Editing an antibody against a DUF2004 protein

The starting design was an antibody Fv, a heavy and a light variable domain, with no reliably predicted way of sitting on its target, a DUF2004 domain-containing protein from Planctomycetota. Every structure and binding effect here was computed by a structure prediction model, not measured.

Target sequence: MNANLIETARRSILSAGIQSEDYPGIGLFVSHHIDELPADYWMNQTGTAKPSADAILNLLEAMEIDDEEADLDEEGEMVIDFTLPGEATQYLLSVTLDSDGQVSDIDMES

Starting design: VH: QVQLQETGGGLVQPGASMKLSCKASGFTFTEYNIYWVRQRPGQGLEWVAWIEPADGETDYNDKVKGRATITRDTSSNTAYLQMSSLTSEDTAVYYCARLPVLSNYWGQGTTVTVSS VL: DIVLTQTPLTLPVSPGQRATISCRASQSLKSININYLQWYQQKPGQPPKLLVYWANRLQSGVPARFSGSGSGTDFTLTIHPVEPEDFATYFCQQSTNGSYTFGGGTKLEIK

Structure prediction before any mutation:
């Protein structure tokens, strides 16, 4: 996986943030997991039971693309999936990058 | 570089009070709980207190509750542990630490010796 | 409070052998898919160093000869092969309910 594209995708999530009108999935991802994951998870991951939205988004890890079954667009679009550490959730934040490496979508998926 | 530096240890008479400092650097102080953990000579580790620097929320080990106060100053990135009515059982190395598993850091410790 | 009981208190081994250290919790440390148990190494005059977190995950920079296992209430740290720099005291630690309690320690000694 291209490390430059992963960092571009990560930065796009952080830059858009939970108030993004274009990508409401970011806010949904944060609000869902604040409510669903226990305080011990947040204490262990972030050092506080009351992490900020940015602290949560900074925990996101890019998932490894699993062999040739990766969902790659033949026109050069790429999807990079992010999730929380520890296999704590089935949900993802998926960033779609176009052939120029520009973000075209960010969405919460399961 | 993340650093935690304890100061304020030394020799103290029984019944006296002490105040230890933990100066933090290299990270956003308000994002992490700060723990005080002590180790009596030749013994294991025992948590003493923690503070959440953003809002000042605290908790204490039952063994020190009532005579320990943990505070912080977010302008100087410093946490403090104050204890009163010291006894020989409070003789220990006192560490300050961040204990999240992906950002675990400990200071070098400061030694408090309570003896007459 | 959660009590962590470590055995043995002292473990003599020769370099090259396997060391196995046990930690038992008074109640389950498992929540969702995570066991909130850590292992630390401490050498004289130094603060503790995190080796293993969440029972079986190796901290960055820790040699692969260290491994953790277990779930719920019973946990094990294994060192194989033991190297000369591994002679130290080892502590388990639990991180549930905002409370961080430690086991009593196991001193790994040269046989």
């Amino acid at each position: 996986m291209n490390a430059n594209l992963i960092e571009t995708a990560r930065r796009s999530i952080l830059s858009a943030g939970i108030q993004s009108e274009d990508y409401p999935g970011i806010g949904l991802f944060v609000s869902h997991h604040i409510d669903e994951l226990p305080a011990d998870y947040w204490m262990n991951q972030t050092g506080t039971a009351k992490p900020s939205a940015d602290a949560i988004l900074n925990l996101l890890e890019a998932m490894e693309i699993d062999d040739e079954e990766a969902d790659l667009d033949e026109e050069g679009e790429m999807v990079i999936d992010f999730t929380l550490p520890g296999e704590a959730t089935q949900y993802l934040l998926s960033v779609t990058l176009d052939s120029d490496g520009q973000v075209s979508d960010i969405d919460m998926e399961s | 570089q993340v650093q935690l530096q304890e100061t304020g240890g030394g020799l103290v008479q029984p019944g006296a009070s002490m105040k230890l400092s933990c100066k933090a650097s290299g990270f956003t102080f308000t994002e992490y709980n700060i723990y005080w953990v002590r180790q009596r000579p030749g013994q294991g580790l025992e948590w003493v207190a923690w503070i959440e620097p953003a809002d000042g929320e605290t908790d204490y080990n039952d063994k020190v509750k009532g005579r320990a106060t943990i505070t912080r100053d977010t302008s100087s990135n410093t946490a403090y542990l104050q204890m009163s009515s010291l006894t020989s059982e409070d003789t220990a190395v006192y560490y300050c630490a961040r204990l999240p598993v992906l950002s675990n850091y400990w200071g070098q410790g400061t030694t408090v010796t309570v003896s007459s | 409070d959660i009590v962590l009981t470590q055995t043995p208190l002292t473990l003599p081994v020769s370099p090259g052998q396997r060391a196995t250290i046990s930690c038992r919790a008074s109640q389950s440390l498992k929540s969702i898919n995570i066991n909130y148990l850590q292992w630390y190494q401490q050498k004289p005059g130094q603060p503790p160093k995190l080796l293993v977190y969440w029972a079986n995950r190796l901290q960055s920079g820790v040699p692969a000869r260290f491994s953790g296992s277990g779930s719920g209430t019973d946990f094990t740290l294994t060192i194989h092969p033991v190297e000369p720099e591994d002679f130290a005291t080892y502590f388990c630690q639990q991180s549930t309910n905002g409370s961080y309690t430690f086991g009593g320690g196991t001193k790994l000694e040269i046989k």

Binder residues are labelled heavy or light and numbered sequentially along each chain, not by an antibody scheme.

The first mutant carried light Tyr36His in CDR-L1, where the tyrosine had no dependable contacts to read. The predicted verdict was a worse binder, so the start was kept. The mutant had no settled pose either, leaving the drop unexplained.

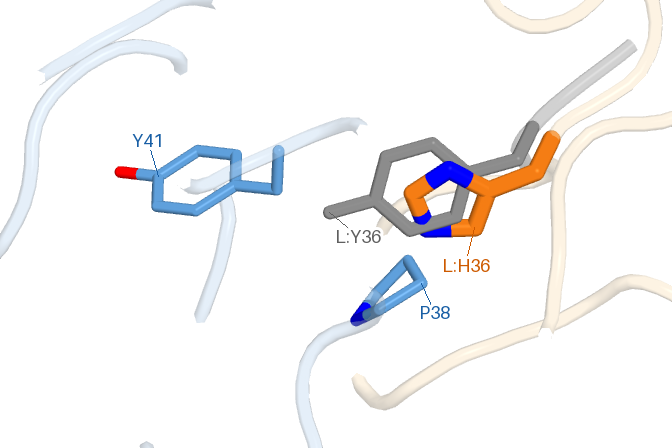
Light Tyr36His near target Pro38 and Tyr41, with the old binder laid onto the new pose; the old side chain is gray, the new one orange and the target blue. Only one of the repeated predictions is pictured each time, with dashes for its possible hydrogen bonds; the text follows the consensus of the predictions, so the two can differ.

Heavy Glu31Tyr replaced an acid in CDR-H1, again with no known contacts. It probably improved binding, by the model's estimate, and became the best design so far. A pose emerged, but the tyrosine only grazed target Gly47, too little to explain the gain.

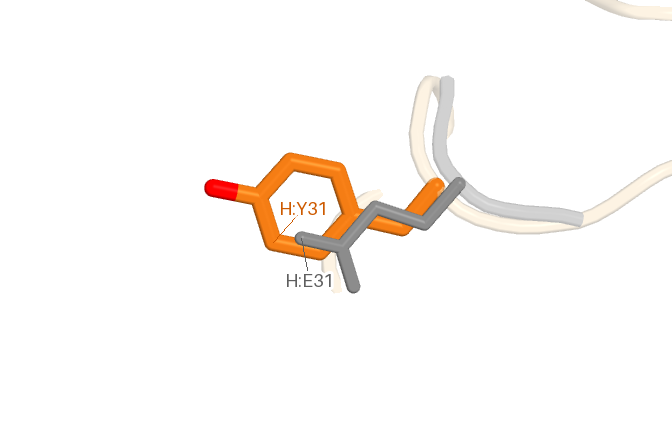
Heavy Glu31Tyr, with the old binder laid onto the new pose and no target residue near enough to draw.

Next came heavy Tyr31Ala, light Ser31Ala and light Ile34Gln. Besides the tyrosine's glancing contact, the serine had hydrogen-bonded to the backbone of target Glu36 and rested on Pro38, while the isoleucine lay against target Tyr41 and Ala88. Against the best design so far, this was predicted to be a far poorer binder. The pose dissolved, perhaps because a hydrogen bond and a greasy contact went together.

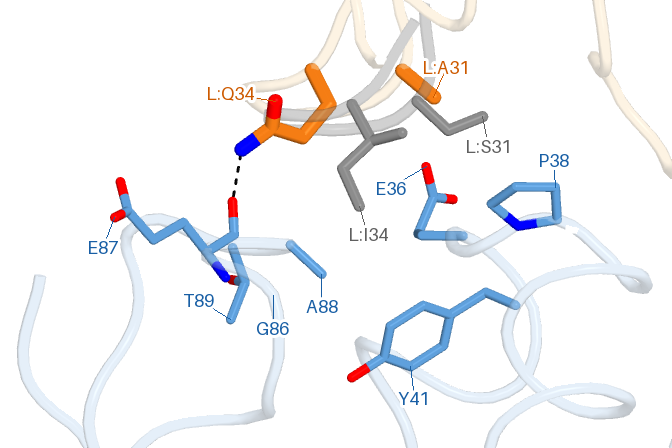
Light Ile34Gln and Ser31Ala near target Glu36, Pro38, Tyr41 and Ala88.

Heavy Val101Gly, light Ser95Gln and light Tyr100Glu changed both CDR3 loops. The valine's backbone had hydrogen-bonded to target Asn44, and both light residues to target Asp40. With these edits, the binder was expected to bind far worse, and no reliable pose remained. Glutamate near Asp40 could repel it, and glycine could loosen the heavy loop, but neither was tested alone.

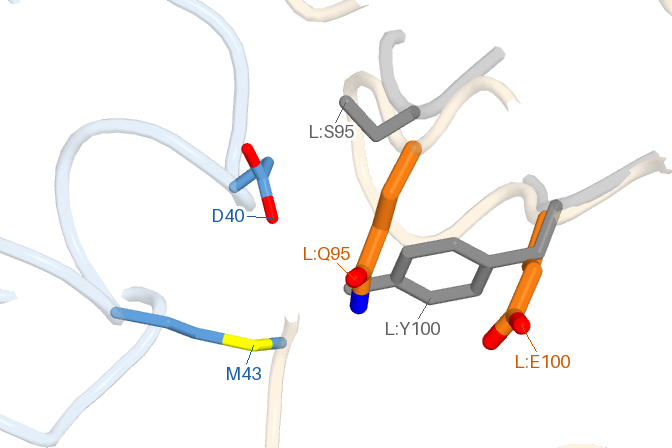
Light Ser95Gln and Tyr100Glu near target Asp40 and Met43, with the mutant laid onto the earlier pose.

Another mutant combined heavy Tyr31Glu, heavy Pro100Val and light Tyr36Phe. Heavy Tyr31 had brushed target Gly47, the proline had leaned on target Asn44, and light Tyr36 on target Pro38 and Tyr41. The model predicted tighter binding, and all three edits were carried forward.

The pose shifted. Light Phe36 now lay against target Asp40, Tyr41 and Asn44, and heavy Val100 against Gln45. Heavy Tyr32 reached target Thr46 and heavy Asn33 made a backbone hydrogen bond with Gly47, while heavy Val101 and Leu102 lost their backbone bonds to Asn44. Since heavy position 31 was back to glutamate, only the valine and phenylalanine separated this design from the start. Together they may have let the loops settle better along the target's helix.

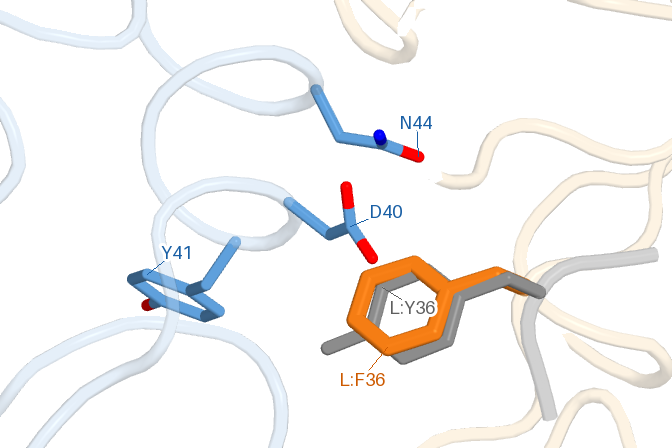
Light Tyr36Phe near target Asp40, Tyr41 and Asn44, with the old binder laid onto the new pose.

Heavy Glu52Gln, light Arg57Lys and light Tyr100Leu altered residues that had, respectively, hydrogen-bonded to target Thr48, rested on Gly86 and hydrogen-bonded to Asn44. The forecast was a far worse binder. Glutamine kept the Thr48 bond, but lysine only skimmed Gly86 and leucine had no steady partner. Light Trp54 also stopped packing on target Asn44, so a weakened hold on that residue was a plausible cause.

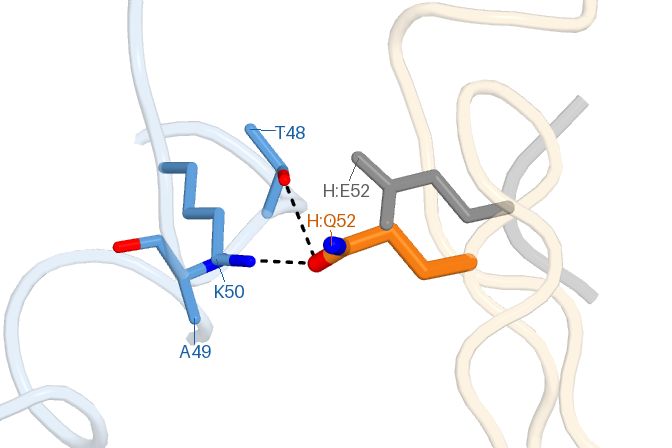
Heavy Glu52Gln near target Thr48, Ala49 and Lys50.

Heavy Tyr35Gln and heavy Val100Ile changed side chains lying against target Met43 and Gln45, respectively. The pair was predicted to impair binding. Isoleucine spread onto target Thr46 and Gly47, but glutamine left Met43, and light Tyr100 lost its bond to Asn44. The extra packing apparently did not cover those losses.

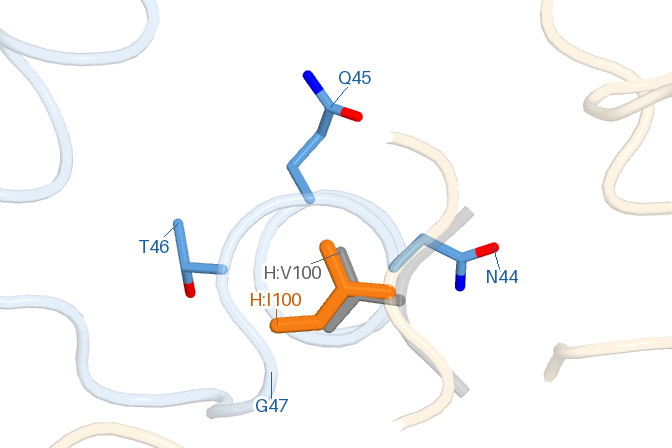
Heavy Val100Ile beside target Asn44, Gln45, Thr46 and Gly47.

Light Ser31Glu and light Gln59Val involved a serine that now only brushed target Pro38 and a glutamine with no steady contact. In the prediction, they left the binder about level with the best design so far, which stayed. Valine found no partner, and glutamate came near the like charge of target Asp40, perhaps tolerated because it sat at the interface's edge.

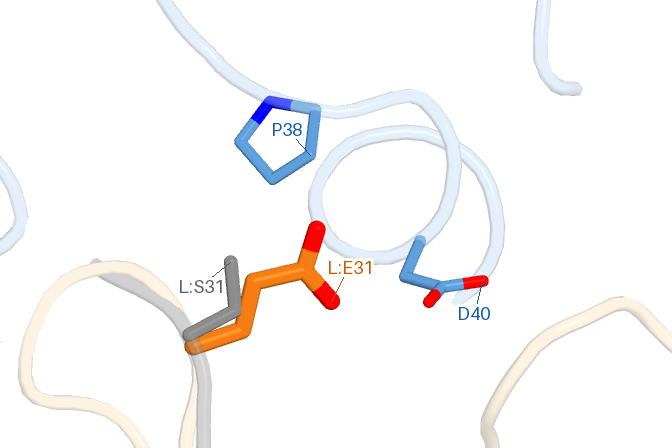
Light Ser31Glu near target Pro38 and Asp40.

Heavy Glu52Asp came with light Ser31Leu and light Thr96Leu. The old residues had, in turn, hydrogen-bonded to target Thr48, grazed Pro38 and pressed on Asp40. This mutant was expected to bind far worse. Aspartate kept the Thr48 bond and the leucines packed on Pro38 and Asp40, so the contacts did not explain the fall, though leucine is a poor chemical match for an acid.

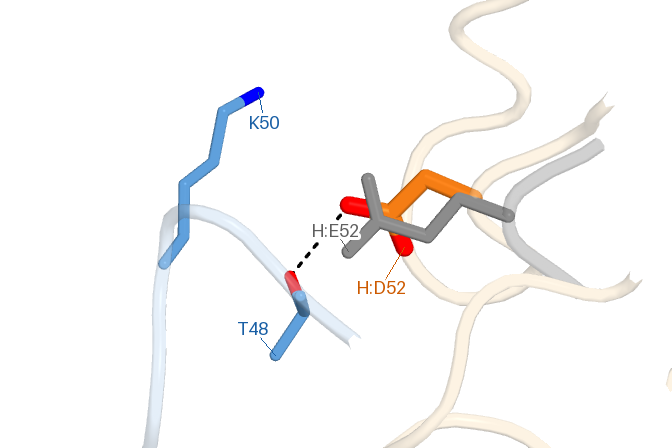
Heavy Glu52Asp near target Thr48 and Lys50.

Heavy Asp55Tyr, light Thr96His and light Tyr100Phe followed. The aspartate had formed a salt bridge with target Lys50, the threonine had touched Asp40, and the tyrosine had hydrogen-bonded to Asn44. Predicted binding was much looser. Histidine gained a bond to target Asp40, but the new tyrosine merely packed on Lys50 and the phenylalanine on Met43. Light Ser95 also lost its backbone bond to Asn44. Trading those polar links for packing was the likely cost.

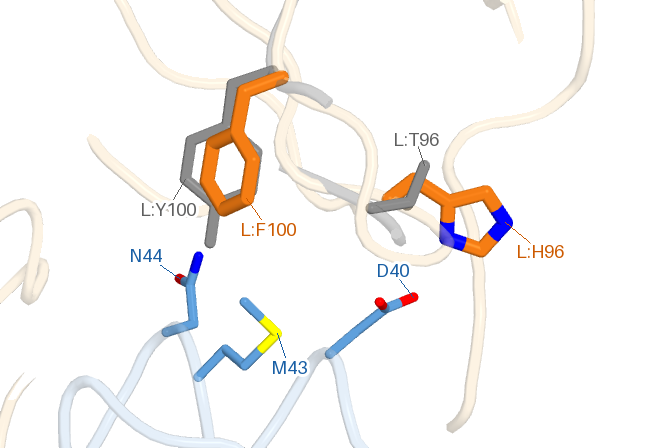
Light Tyr100Phe and Thr96His near target Asp40, Met43 and Asn44.

Light Gln38Leu and light Gly98Ala replaced residues in faint contact with target Asn44 and Asp40, respectively. The computed result was a far worse binder with no dependable pose. Such light contacts hardly explained it, but the glutamine may have supported its neighbours, or CDR-L3 may have needed glycine's backbone freedom.

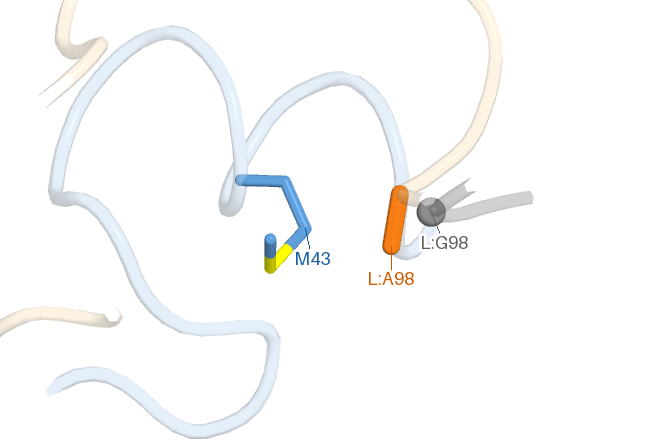
Light Gly98Ala near target Met43.

Heavy Glu52Asp was then paired with heavy Leu102Pro. The glutamate had hydrogen-bonded to target Thr48, and the leucine had just reached Gln45. The edits were predicted to improve binding, and both entered the best design so far. Each new residue kept the old contact, while heavy Val101 gained a backbone bond to target Gln45. Proline may have stiffened CDR-H3 in a useful shape, though neither edit was isolated. The aspartate's success here suggested that the leucines had hurt the earlier mutant containing it.

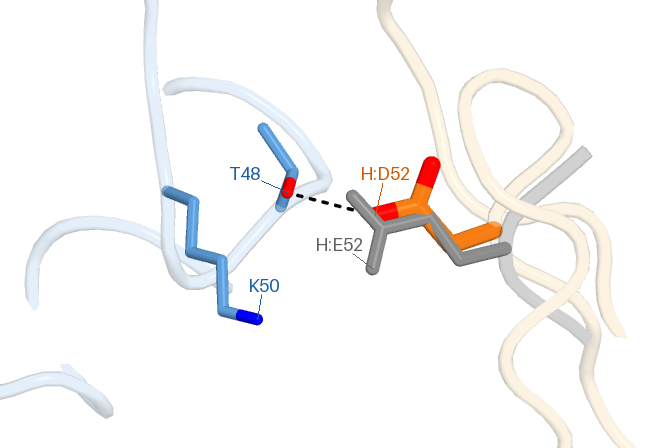
Heavy Glu52Asp beside target Thr48 and Lys50.

Heavy Tyr35Phe, light Ser31Glu and light Ser99Arg changed residues that had, respectively, skimmed target Met43, skimmed Pro38 and touched nothing steadily. Compared with the best design so far, predicted binding was about unchanged, and the edits were not kept. The phenylalanine and heavy Trp50 packed on target Met43, glutamate lay against the like-charged Asp40, and arginine found no partner. Better packing and repulsion may have cancelled, or neither mattered much.

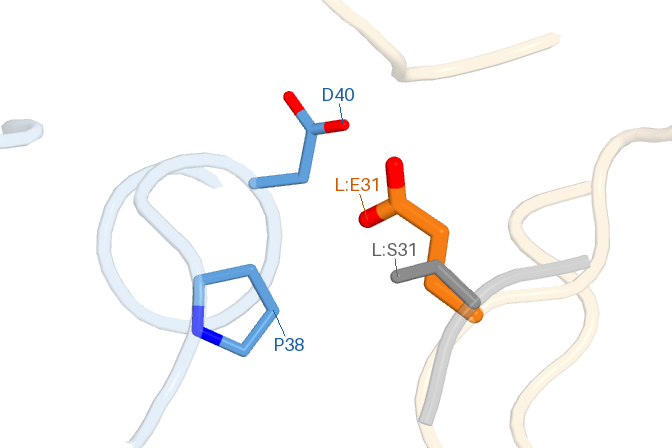
Light Ser31Glu beside target Pro38 and Asp40.

Light Ile34Tyr and light Phe36Leu both changed neighbours of target Tyr41, and the phenylalanine had also covered Asp40 and Asn44. With them, the binder was expected to bind worse. The tyrosine kept Tyr41 and reached target Gly86, but leucine held only Asp40. Light Ile32 also left Tyr41, suggesting that the nonpolar cluster around that ring had loosened.

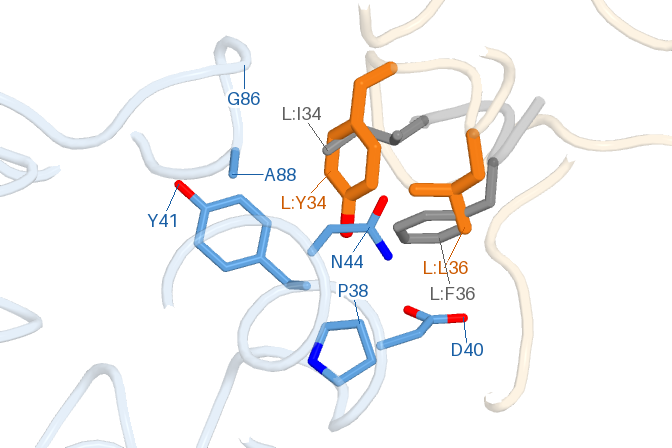
Light Ile34Tyr and Phe36Leu near target Asp40, Tyr41, Asn44 and Gly86.

Heavy Val100Pro and heavy Val101Ala were combined with light Phe36Leu. Val100 had rested on target Gln45, Val101 had made backbone bonds to Asn44 and Gln45, and Phe36 had spanned Asp40, Tyr41 and Asn44. The model predicted much looser binding. Proline moved to target Met43 and Asn44, alanine only grazed Asn44, and leucine again missed Tyr41. Light Trp54 lost Tyr41 and its bond to Asn44 too. Despite new contacts from CDR-L1, both chains seemed to have lost their fit on the helix.

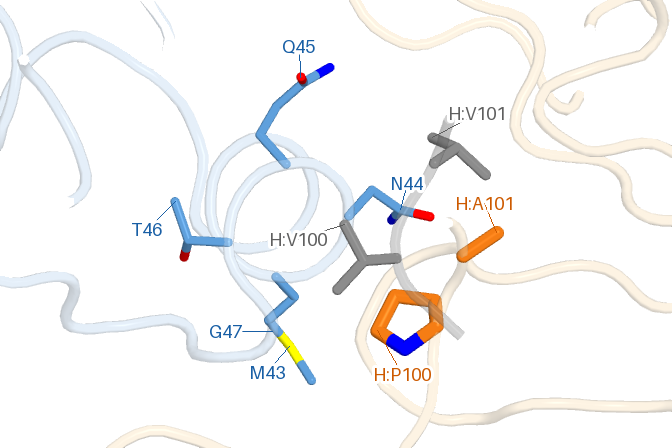
Heavy Val100Pro and Val101Ala along target Met43 through Gly47.

Heavy Asp52Phe and heavy Asp55Asn removed two CDR-H2 acids, one hydrogen-bonded to target Thr48 and the other by now only brushing Lys50. The predicted outcome was a far worse binder, without a settled pose. Phenylalanine's ring could not replace the hydrogen bond, and losing negative charge near the lysine may have added to the damage.

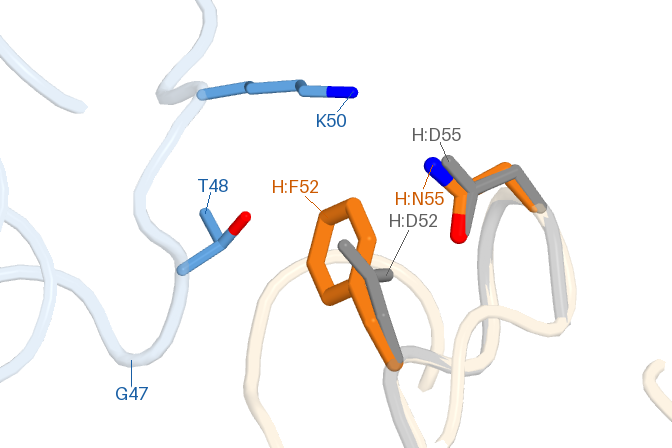
Heavy Asp52Phe and Asp55Asn near target Gly47, Thr48 and Lys50, with the mutant laid onto the earlier pose.

The best design overall carried heavy Glu52Asp, Pro100Val and Leu102Pro with light Tyr36Phe. It was predicted to bind far better than the start, with moderate confidence in its interface.

Final design: VH: QVQLQETGGGLVQPGASMKLSCKASGFTFTEYNIYWVRQRPGQGLEWVAWIDPADGETDYNDKVKGRATITRDTSSNTAYLQMSSLTSEDTAVYYCARLVVPSNYWGQGTTVTVSS VL: DIVLTQTPLTLPVSPGQRATISCRASQSLKSININFLQWYQQKPGQPPKLLVYWANRLQSGVPARFSGSGSGTDFTLTIHPVEPEDFATYFCQQSTNGSYTFGGGTKLEIK

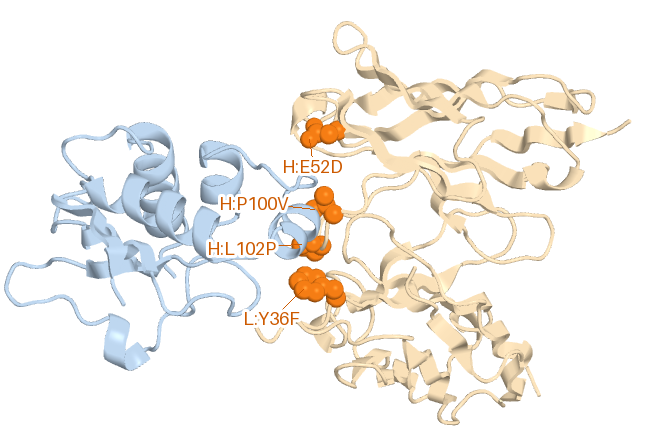
The final complex, with the target pale blue, the binder pale orange and the side chains that differ from the start as orange spheres.

The predictions favored a binder that gripped the target's helix from Asp40 to Thr46 and the loop just after it. Target Tyr41 was best served by nonpolar and aromatic neighbours: light Ile32, Ile34, Phe36 and Trp54. Target Asn44 took hydrogen bonds from light Trp54, Ser95 and Tyr100 and from the backbone of heavy Val101. Heavy Val100 packed on target Gln45, with proline favored at heavy 102. Farther along, the backbone of heavy Asn33 paired with target Gly47, and an acid at heavy 52 bonded to Thr48, with heavy Asp55 near Lys50.

Most edits came in groups, so the warnings are tentative. The predictions argued against shrinking light Phe36 or heavy Val101, removing the hydroxyl of light Tyr100, enlarging light Thr96 or Gly98, and neutralizing the CDR-H2 acids. Extra packing did not appear to compensate for lost hydrogen bonds to target Asn44.